# Mutating a minibinder against a bacterial HPt domain

The target is an HPt (histidine phosphotransfer) domain-containing protein from Bacteroidota.

Target sequence: MDSKKLFDLANLSEMLGGDKNAIYQMVKIFLQATPESMNELNICYKKNDLNGVSKLAHKLKSSIDIFCVNDIKQDIRRLENNTRDNINIDELPDLVQKINTILTLAIEQVKAEKEVLNKEFLQNENAQKV

The site is mostly helical, combining the target's nonpolar M15, L16, A22, M26 and I66 with polar residues such as S62, K61 and R77. An 87-residue minibinder meets it with β-strands and loops.

Starting binder: MSEEDLPESVVFVVRGMVDDKKMIARIGVKRDEDGDVDVIIVIYEGSMSRPPKGVYLIGMPKEEFAKIIEALKNDPDLEVKEGPLSQ

This is the structural model for those sequences.
């Protein structure tokens, strides 16, 4: 964990009006859905399904933006646009590799942050009515 | 800050009844640099003071989002209010 911080929750918090329960739930969804979307993207890429890659890149773009995974914001956009428009296809291997590498590292960092959030924000309030 | 600022974040609160239950959708919207919007929808039952029932992230073209909001505003069974990003 001595590596560069690859994400930031400030943008998510702003969009959710500081609702800590919603922030925590979105963090959980990111950690569940993002590896699945990346796996689906990789499957589409291996099958040369450019339309599938473009649609998965579009989905990941929103997650990358909201979690401020800024090192790949332009790469995910280039991947989406190039596969949608069938241009610069020779660049796809490098784009896919970089996105996989950075997003995997960011996912691990967000996992650690989820555990911090879990201890600080959510574990006490939900049981009051049961 | 040189170009247009970060897309303004706008919130729509949609209220309605589903199976005789009051349901609330808080729809937070932020423009991205591509002319798309990032949309986070938080679903509540009864009150936004309760834990969310669901949270969803969807990216779409700005024009597509505008059509969706207009459809919600025109639905006679729904109340739609646009508001600030306050707690």
């Amino acid at each position: 964990m001595d590596s560069k911080k690859l994400f930031d929750l400030a943008n998510l918090s702003e969009m959710l009006g500081g609702d800590k329960n919603a922030i925590y739930q979105m963090v959980k969804i990111f950690l569940q859905a993002t590896p699945e979307s990346m796996n689906e993207l990789n499957i589409c890429y291996k099958k040369n399904d450019l339309n599938g890659v473009s649609k998965l890149a579009h989905k990941l773009k929103s997650s990358i933006d909201i979690f401020c995974v800024n090192d790949i914001k332009q790469d995910i956009r280039r991947l989406e646009n190039n596969t949608r428009d069938n241009i610069n296809i020779d660049e796809l291997p490098d784009l896919v590799q970089k996105i996989n590498t950075i997003l995997t590292l960011a996912i691990e960092q967000v996992k650690a942050e989820k555990e911090v959030l879990n201890k600080e924000f959510l574990q006490n309030e939900n049981a009051q009515k049961v | 800050m040189s170009e247009e600022d970060l897309p303004e974040s706008v919130v729509f609160v949609v209220r309605g009844m589903v199976d005789d239950k009051k349901m609330i959708a808080r729809i937070g919207v932020k423009r991205d640099e591509d002319g798309d919007v990032d949309v986070i929808i938080v679903i509540y039952e009864g009150s936004m003071s309760r834990p969310p029932k669901g949270v969803y992230l969807i990216g779409m073209p700005k024009e597509e989002f505008a059509k969706i909001i207009e459809a919600l505003k025109n639905d006679p069974d729904l109340e739609v209010k646009e508001g600030p990003l306050s707690q």

All structures and effects on binding described here come from computation, not experiment. Each variant is built from and compared with the reference, the best design so far.

## K30->Q and G59->D

Binding under K30->Q and G59->D is predicted to be impaired. Q30 keeps the lysine's hydrogen bond to target N11 but packs less against it. On strand 4, D59 hydrogen-bonds to target H58, replacing glycine's backbone bonds to H58 and S62. Binder D36 also loses its salt bridge to target K61.

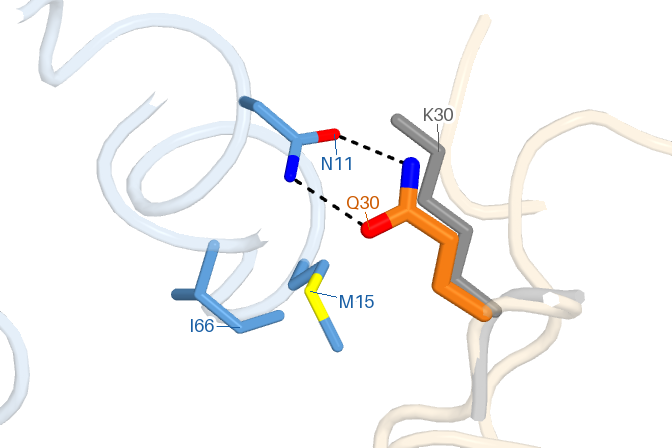
K30->Q near target N11, M15 and I66, with the old side chain gray, the new one orange and target residues blue. Dashes in these pictures mark polar contacts in a single prediction; the text goes by what most predictions agree on, which may be fewer bonds.

## R26->Q, D34->Q and I40->V

R26->Q, D34->Q and I40->V are predicted to be strongly unfavorable for binding. Q26 hydrogen-bonds to the backbone of target L16 instead of M15, and V40 still touches both. Neutral Q34 gives up the loop aspartate's salt bridges to target K61 and R77, and binder E33 loses R77 too. Lost charge pairing plausibly contributes.

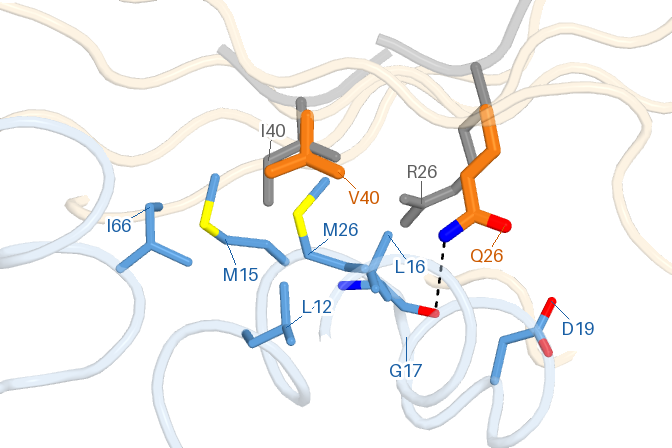
I40->V and R26->Q near target M15, L16 and G17.

## I40->K and M60->I

Summary for I40->K and M60->I: a large predicted setback. The binder can no longer be placed reliably. M60 only grazes target H58 in the reference, whereas I40, on strand 3, rests against target M15 and L16. Burying a charge there is the likelier problem.

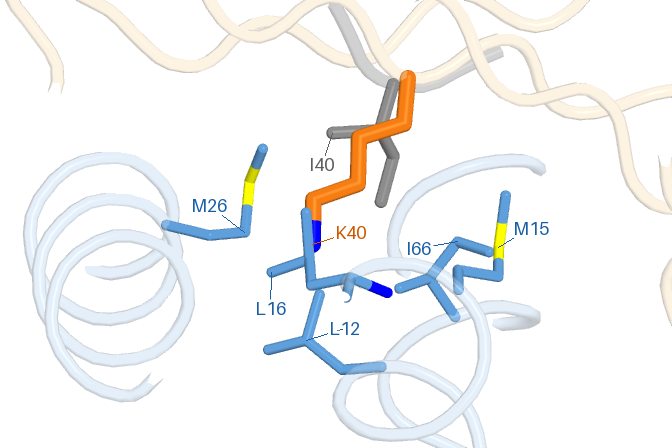
I40->K, laid onto the earlier design's pose, near target M15, L16 and M26.

## I40->L and K53->L

Binding under I40->L and K53->L is predicted to improve. L40 keeps target M15 and L16 and adds L12, perhaps because leucine branches farther from the backbone. L53 brushes target Q25, where lysine makes no lasting contact. The credit cannot be divided, and both mutations enter the reference.

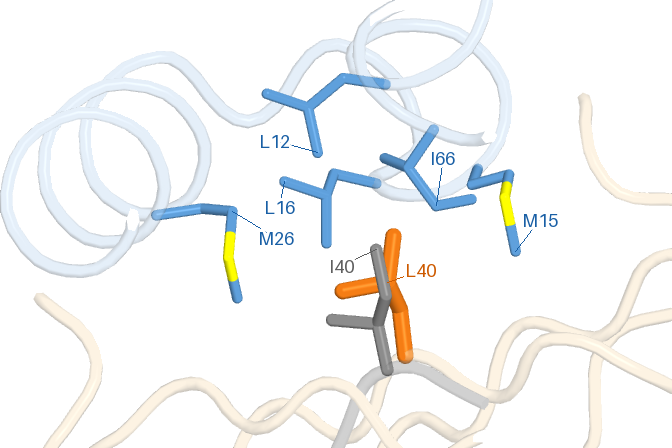
I40->L near target L12, M15 and L16.

## V42->A, Y44->E and L57->M

V42->A, Y44->E and L57->M are computed to be highly unfavorable, leaving no dependable binding geometry. In the reference, V42 covers target A22, Y44 hydrogen-bonds to target D19, and L57 lies against target M26, S62 and I66. Less packing, an acid beside D19 or a more flexible side chain could each be responsible.

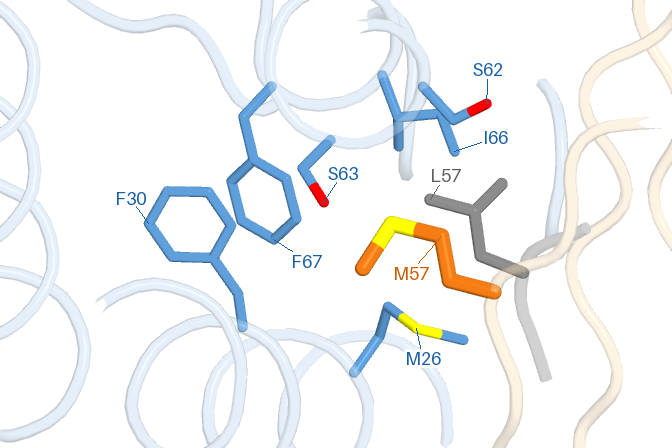
L57->M near target M26, S62 and I66.

## D36->E and G59->Q

Summary for D36->E and G59->Q: a major predicted setback. The longer E36 loses the salt bridge to target K61. Q59 hydrogen-bonds to target H58 and leans on S62, both barely reached by glycine, while binder D38 loses its packing against S62. Added contacts need not mean a better fit.

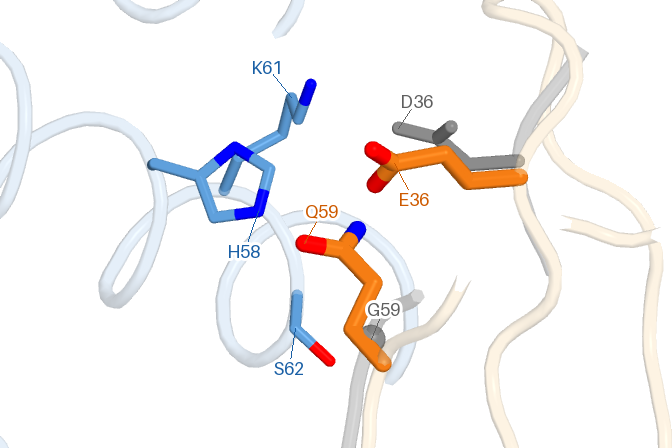
G59->Q and D36->E near target H58, K61 and S62.

## R26->E, D32->E and V42->I

Binding under R26->E, D32->E and V42->I is predicted to be severely impaired, and the arrangement becomes uncertain. Glutamate cannot donate R26's hydrogen bond to the backbone of target M15. The other mutations enlarge residues facing target D65 and R77 (binder D32) and target A22 (binder V42), so crowding is also possible.

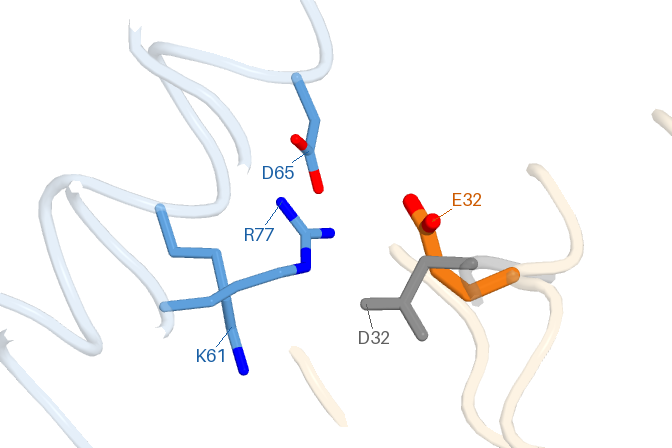
D32->E near target K61, D65 and R77.

## V29->F and L40->N

V29->F and L40->N are predicted to be very unfavorable, with no trustworthy complex emerging. Asparagine puts a polar amide where leucine meets target L12, M15 and L16, probably a poor match. Phenylalanine adds bulk on strand 2, where valine just skims target M15.

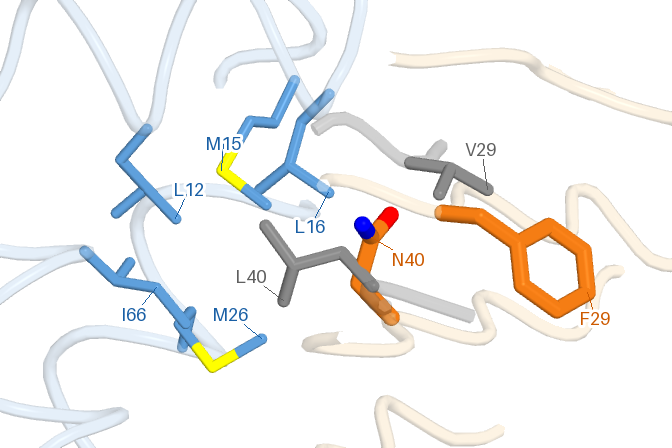
L40->N and V29->F near target L12, M15 and L16.

## V55->I and Y56->H

Summary for V55->I and Y56->H: a predicted neutral change. I55 keeps target A22 and Q25 but loses M26, and H56 gives up tyrosine's faint contact with M26. Binder P52 and G59 gain contacts with target Q25 and H58, respectively, which may compensate. The reference is unchanged.

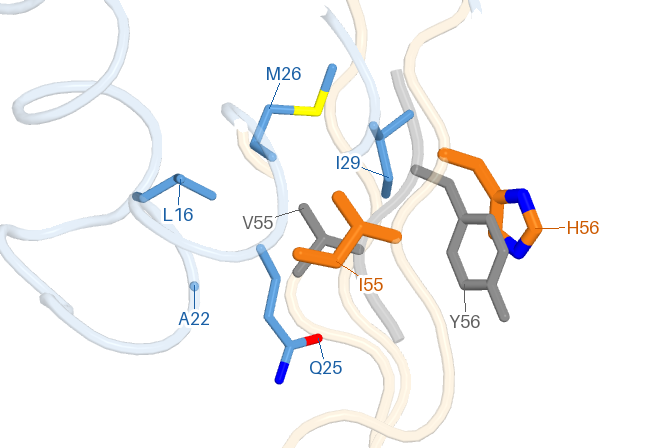
V55->I and Y56->H near target A22, Q25 and M26.

## E33->R and D36->E

Binding under E33->R and D36->E is predicted to weaken. Reversing the charge at loop position 33 removes a salt bridge to target R77 and a hydrogen bond to Q74. E36 pairs with target K61 this time but approaches the like-charged target E80, and binder D34 loses its bridge to K61.

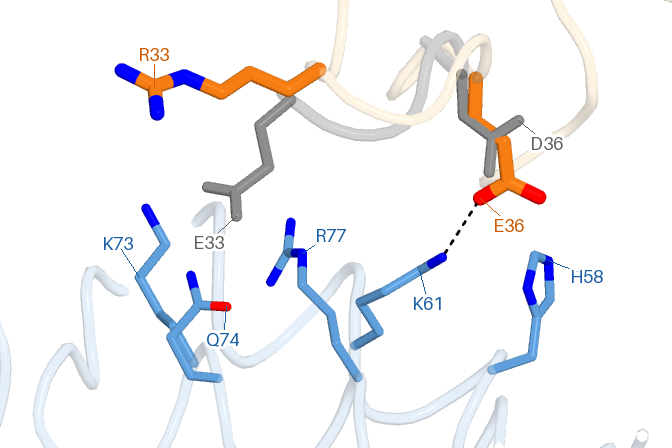
E33->R and D36->E near target K61, Q74 and R77.

## R26->S and P52->L

R26->S and P52->L are computed to be strongly unfavorable, and the binder's position is unresolved. Serine is probably too short to reach target M15 and L16 as arginine does. Leucine may loosen the loop where proline sits against target N21 and A22 and makes a backbone hydrogen bond to Q25.

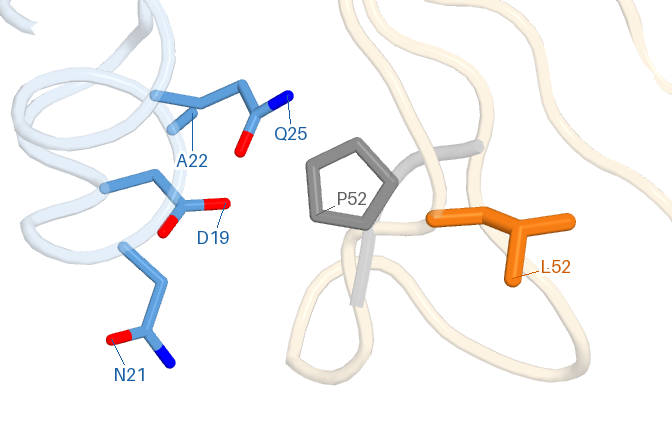
P52->L near target N21, A22 and Q25.

## V11->A, D38->N and L40->I

Summary for V11->A, D38->N and L40->I: essentially no predicted change. N38 keeps the hydrogen bond to target S62 and removes a negative charge beside target D65. I40 trades target L12 for I66, binder D36 loses target K61, and position 11 remains off the interface. Gains and losses may cancel, and the reference stays.

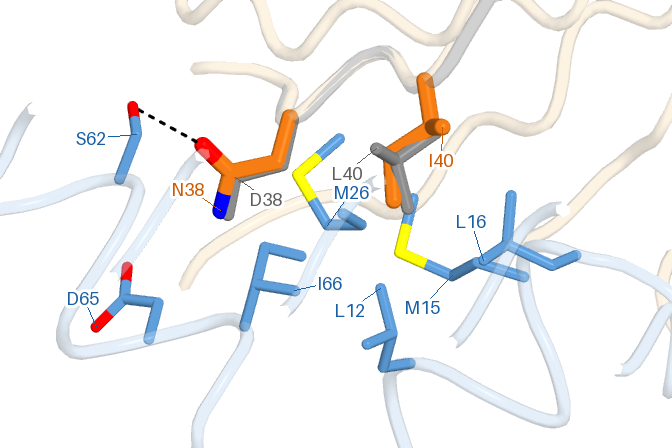
L40->I and D38->N near target L12, S62, D65 and I66.

## L40->W and V55->S

Binding under L40->W and V55->S is predicted to suffer greatly, with no reliable placement. Tryptophan may overfill the space beside target L12, M15 and L16. Serine removes the nonpolar surface that valine presents to target A22, Q25 and M26.

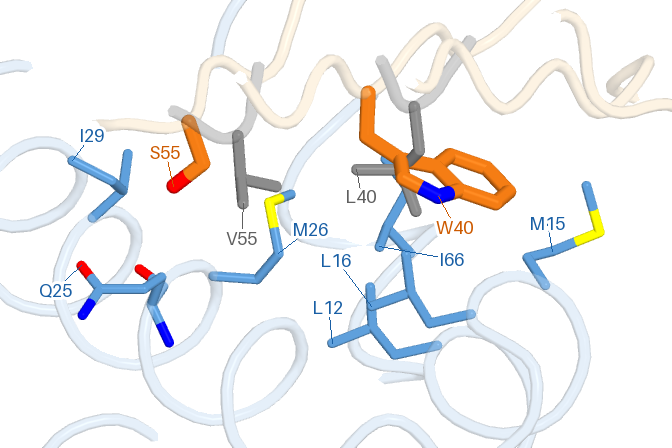
L40->W and V55->S near target M15, L16, Q25 and M26.

## E33->D and D36->V

E33->D and D36->V are predicted to be highly unfavorable. The shorter D33 still pairs with target R77 but no longer reaches Q74, and binder D34 loses R77. V36 has no charge to offer target K61. This region seems to need both charge and suitable reach.

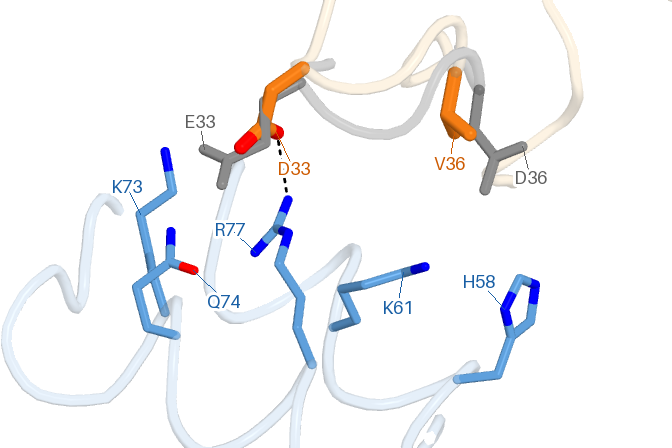
E33->D and D36->V near target K61, Q74 and R77.

## D38->N, A66->V and E82->M

Summary for D38->N, A66->V and E82->M: a predicted improvement. N38 keeps target S62 and I66, and its amide donates a hydrogen bond to target D65, replacing a like-charge encounter. Binder L40, retained this time, also reaches target I66. Binder positions 66 and 82 lie off the interface, making N38 the likeliest contributor, though it is never tested alone. All three are carried forward.

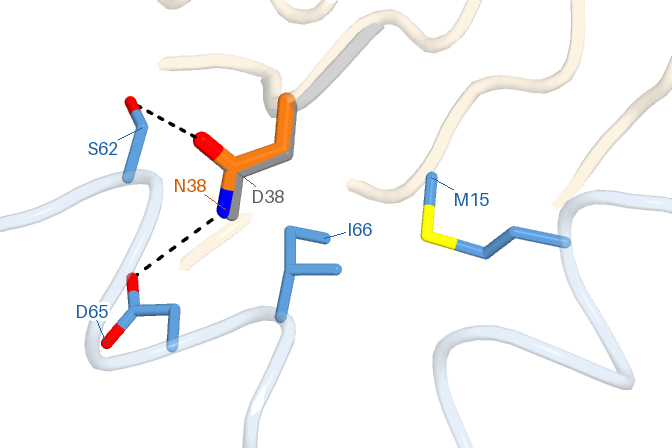
D38->N near target S62, D65 and I66.

## P51->I and Y56->Q

Binding under P51->I and Y56->Q is predicted to improve. I51 grazes target N21, as proline does, and also Q25. Q56 loses tyrosine's slight contact with target M26, while binder L40 shifts from target I66 to M26. These small changes do not clearly explain the gain. Both mutations are kept.

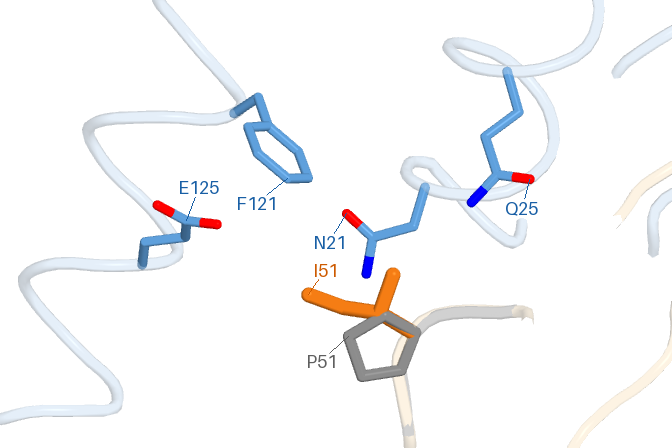
P51->I near target N21 and Q25.

## The resulting design

The best design carries D38->N, I40->L, P51->I, K53->L, Y56->Q, A66->V and E82->M. Its interface is modelled with confidence, and its predicted binding is far better than that of the starting binder.

Final binder: MSEEDLPESVVFVVRGMVDDKKMIARIGVKRDEDGDVNVLIVIYEGSMSRIPLGVQLIGMPKEEFVKIIEALKNDPDLEVKMGPLSQ

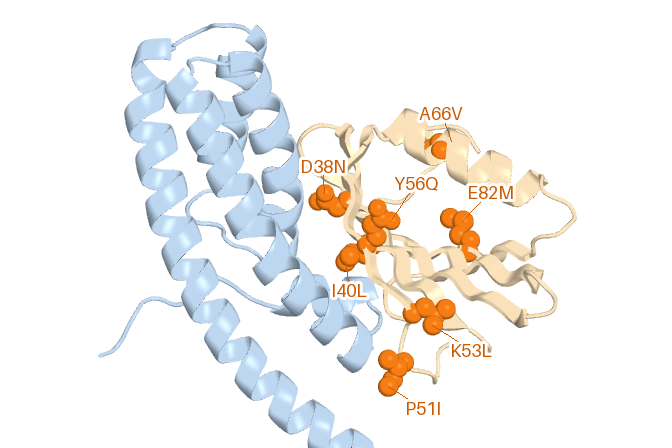
The final complex, with the target pale blue, the binder pale orange and side chains that differ from the start as orange spheres.

## What the target wants

Because mutations come in groups, these preferences are inferences. The predictions favor a medium-sized aliphatic residue at binder position 40, with leucine covering target L12, M15, L16 and M26. Charged, polar or very bulky replacements appear only in variants that fare much worse. Binder V42, L57 and valine or isoleucine at 55 extend the nonpolar surface across target A22, M26 and I66, with P52 alongside.

At the polar edge, the predictions favor acidic binder residues E33, D34 and D36 facing target K61 and R77, and a neutral amide at 38 facing target S62 and D65. The best design also keeps R26 for the backbone of target M15, K30 for target N11 and E14, Y44 for target D19, and a small G59. The modelled results argue against neutralizing, reversing or resizing the acidic trio, replacing R26, enlarging G59, or putting polar groups into the nonpolar center.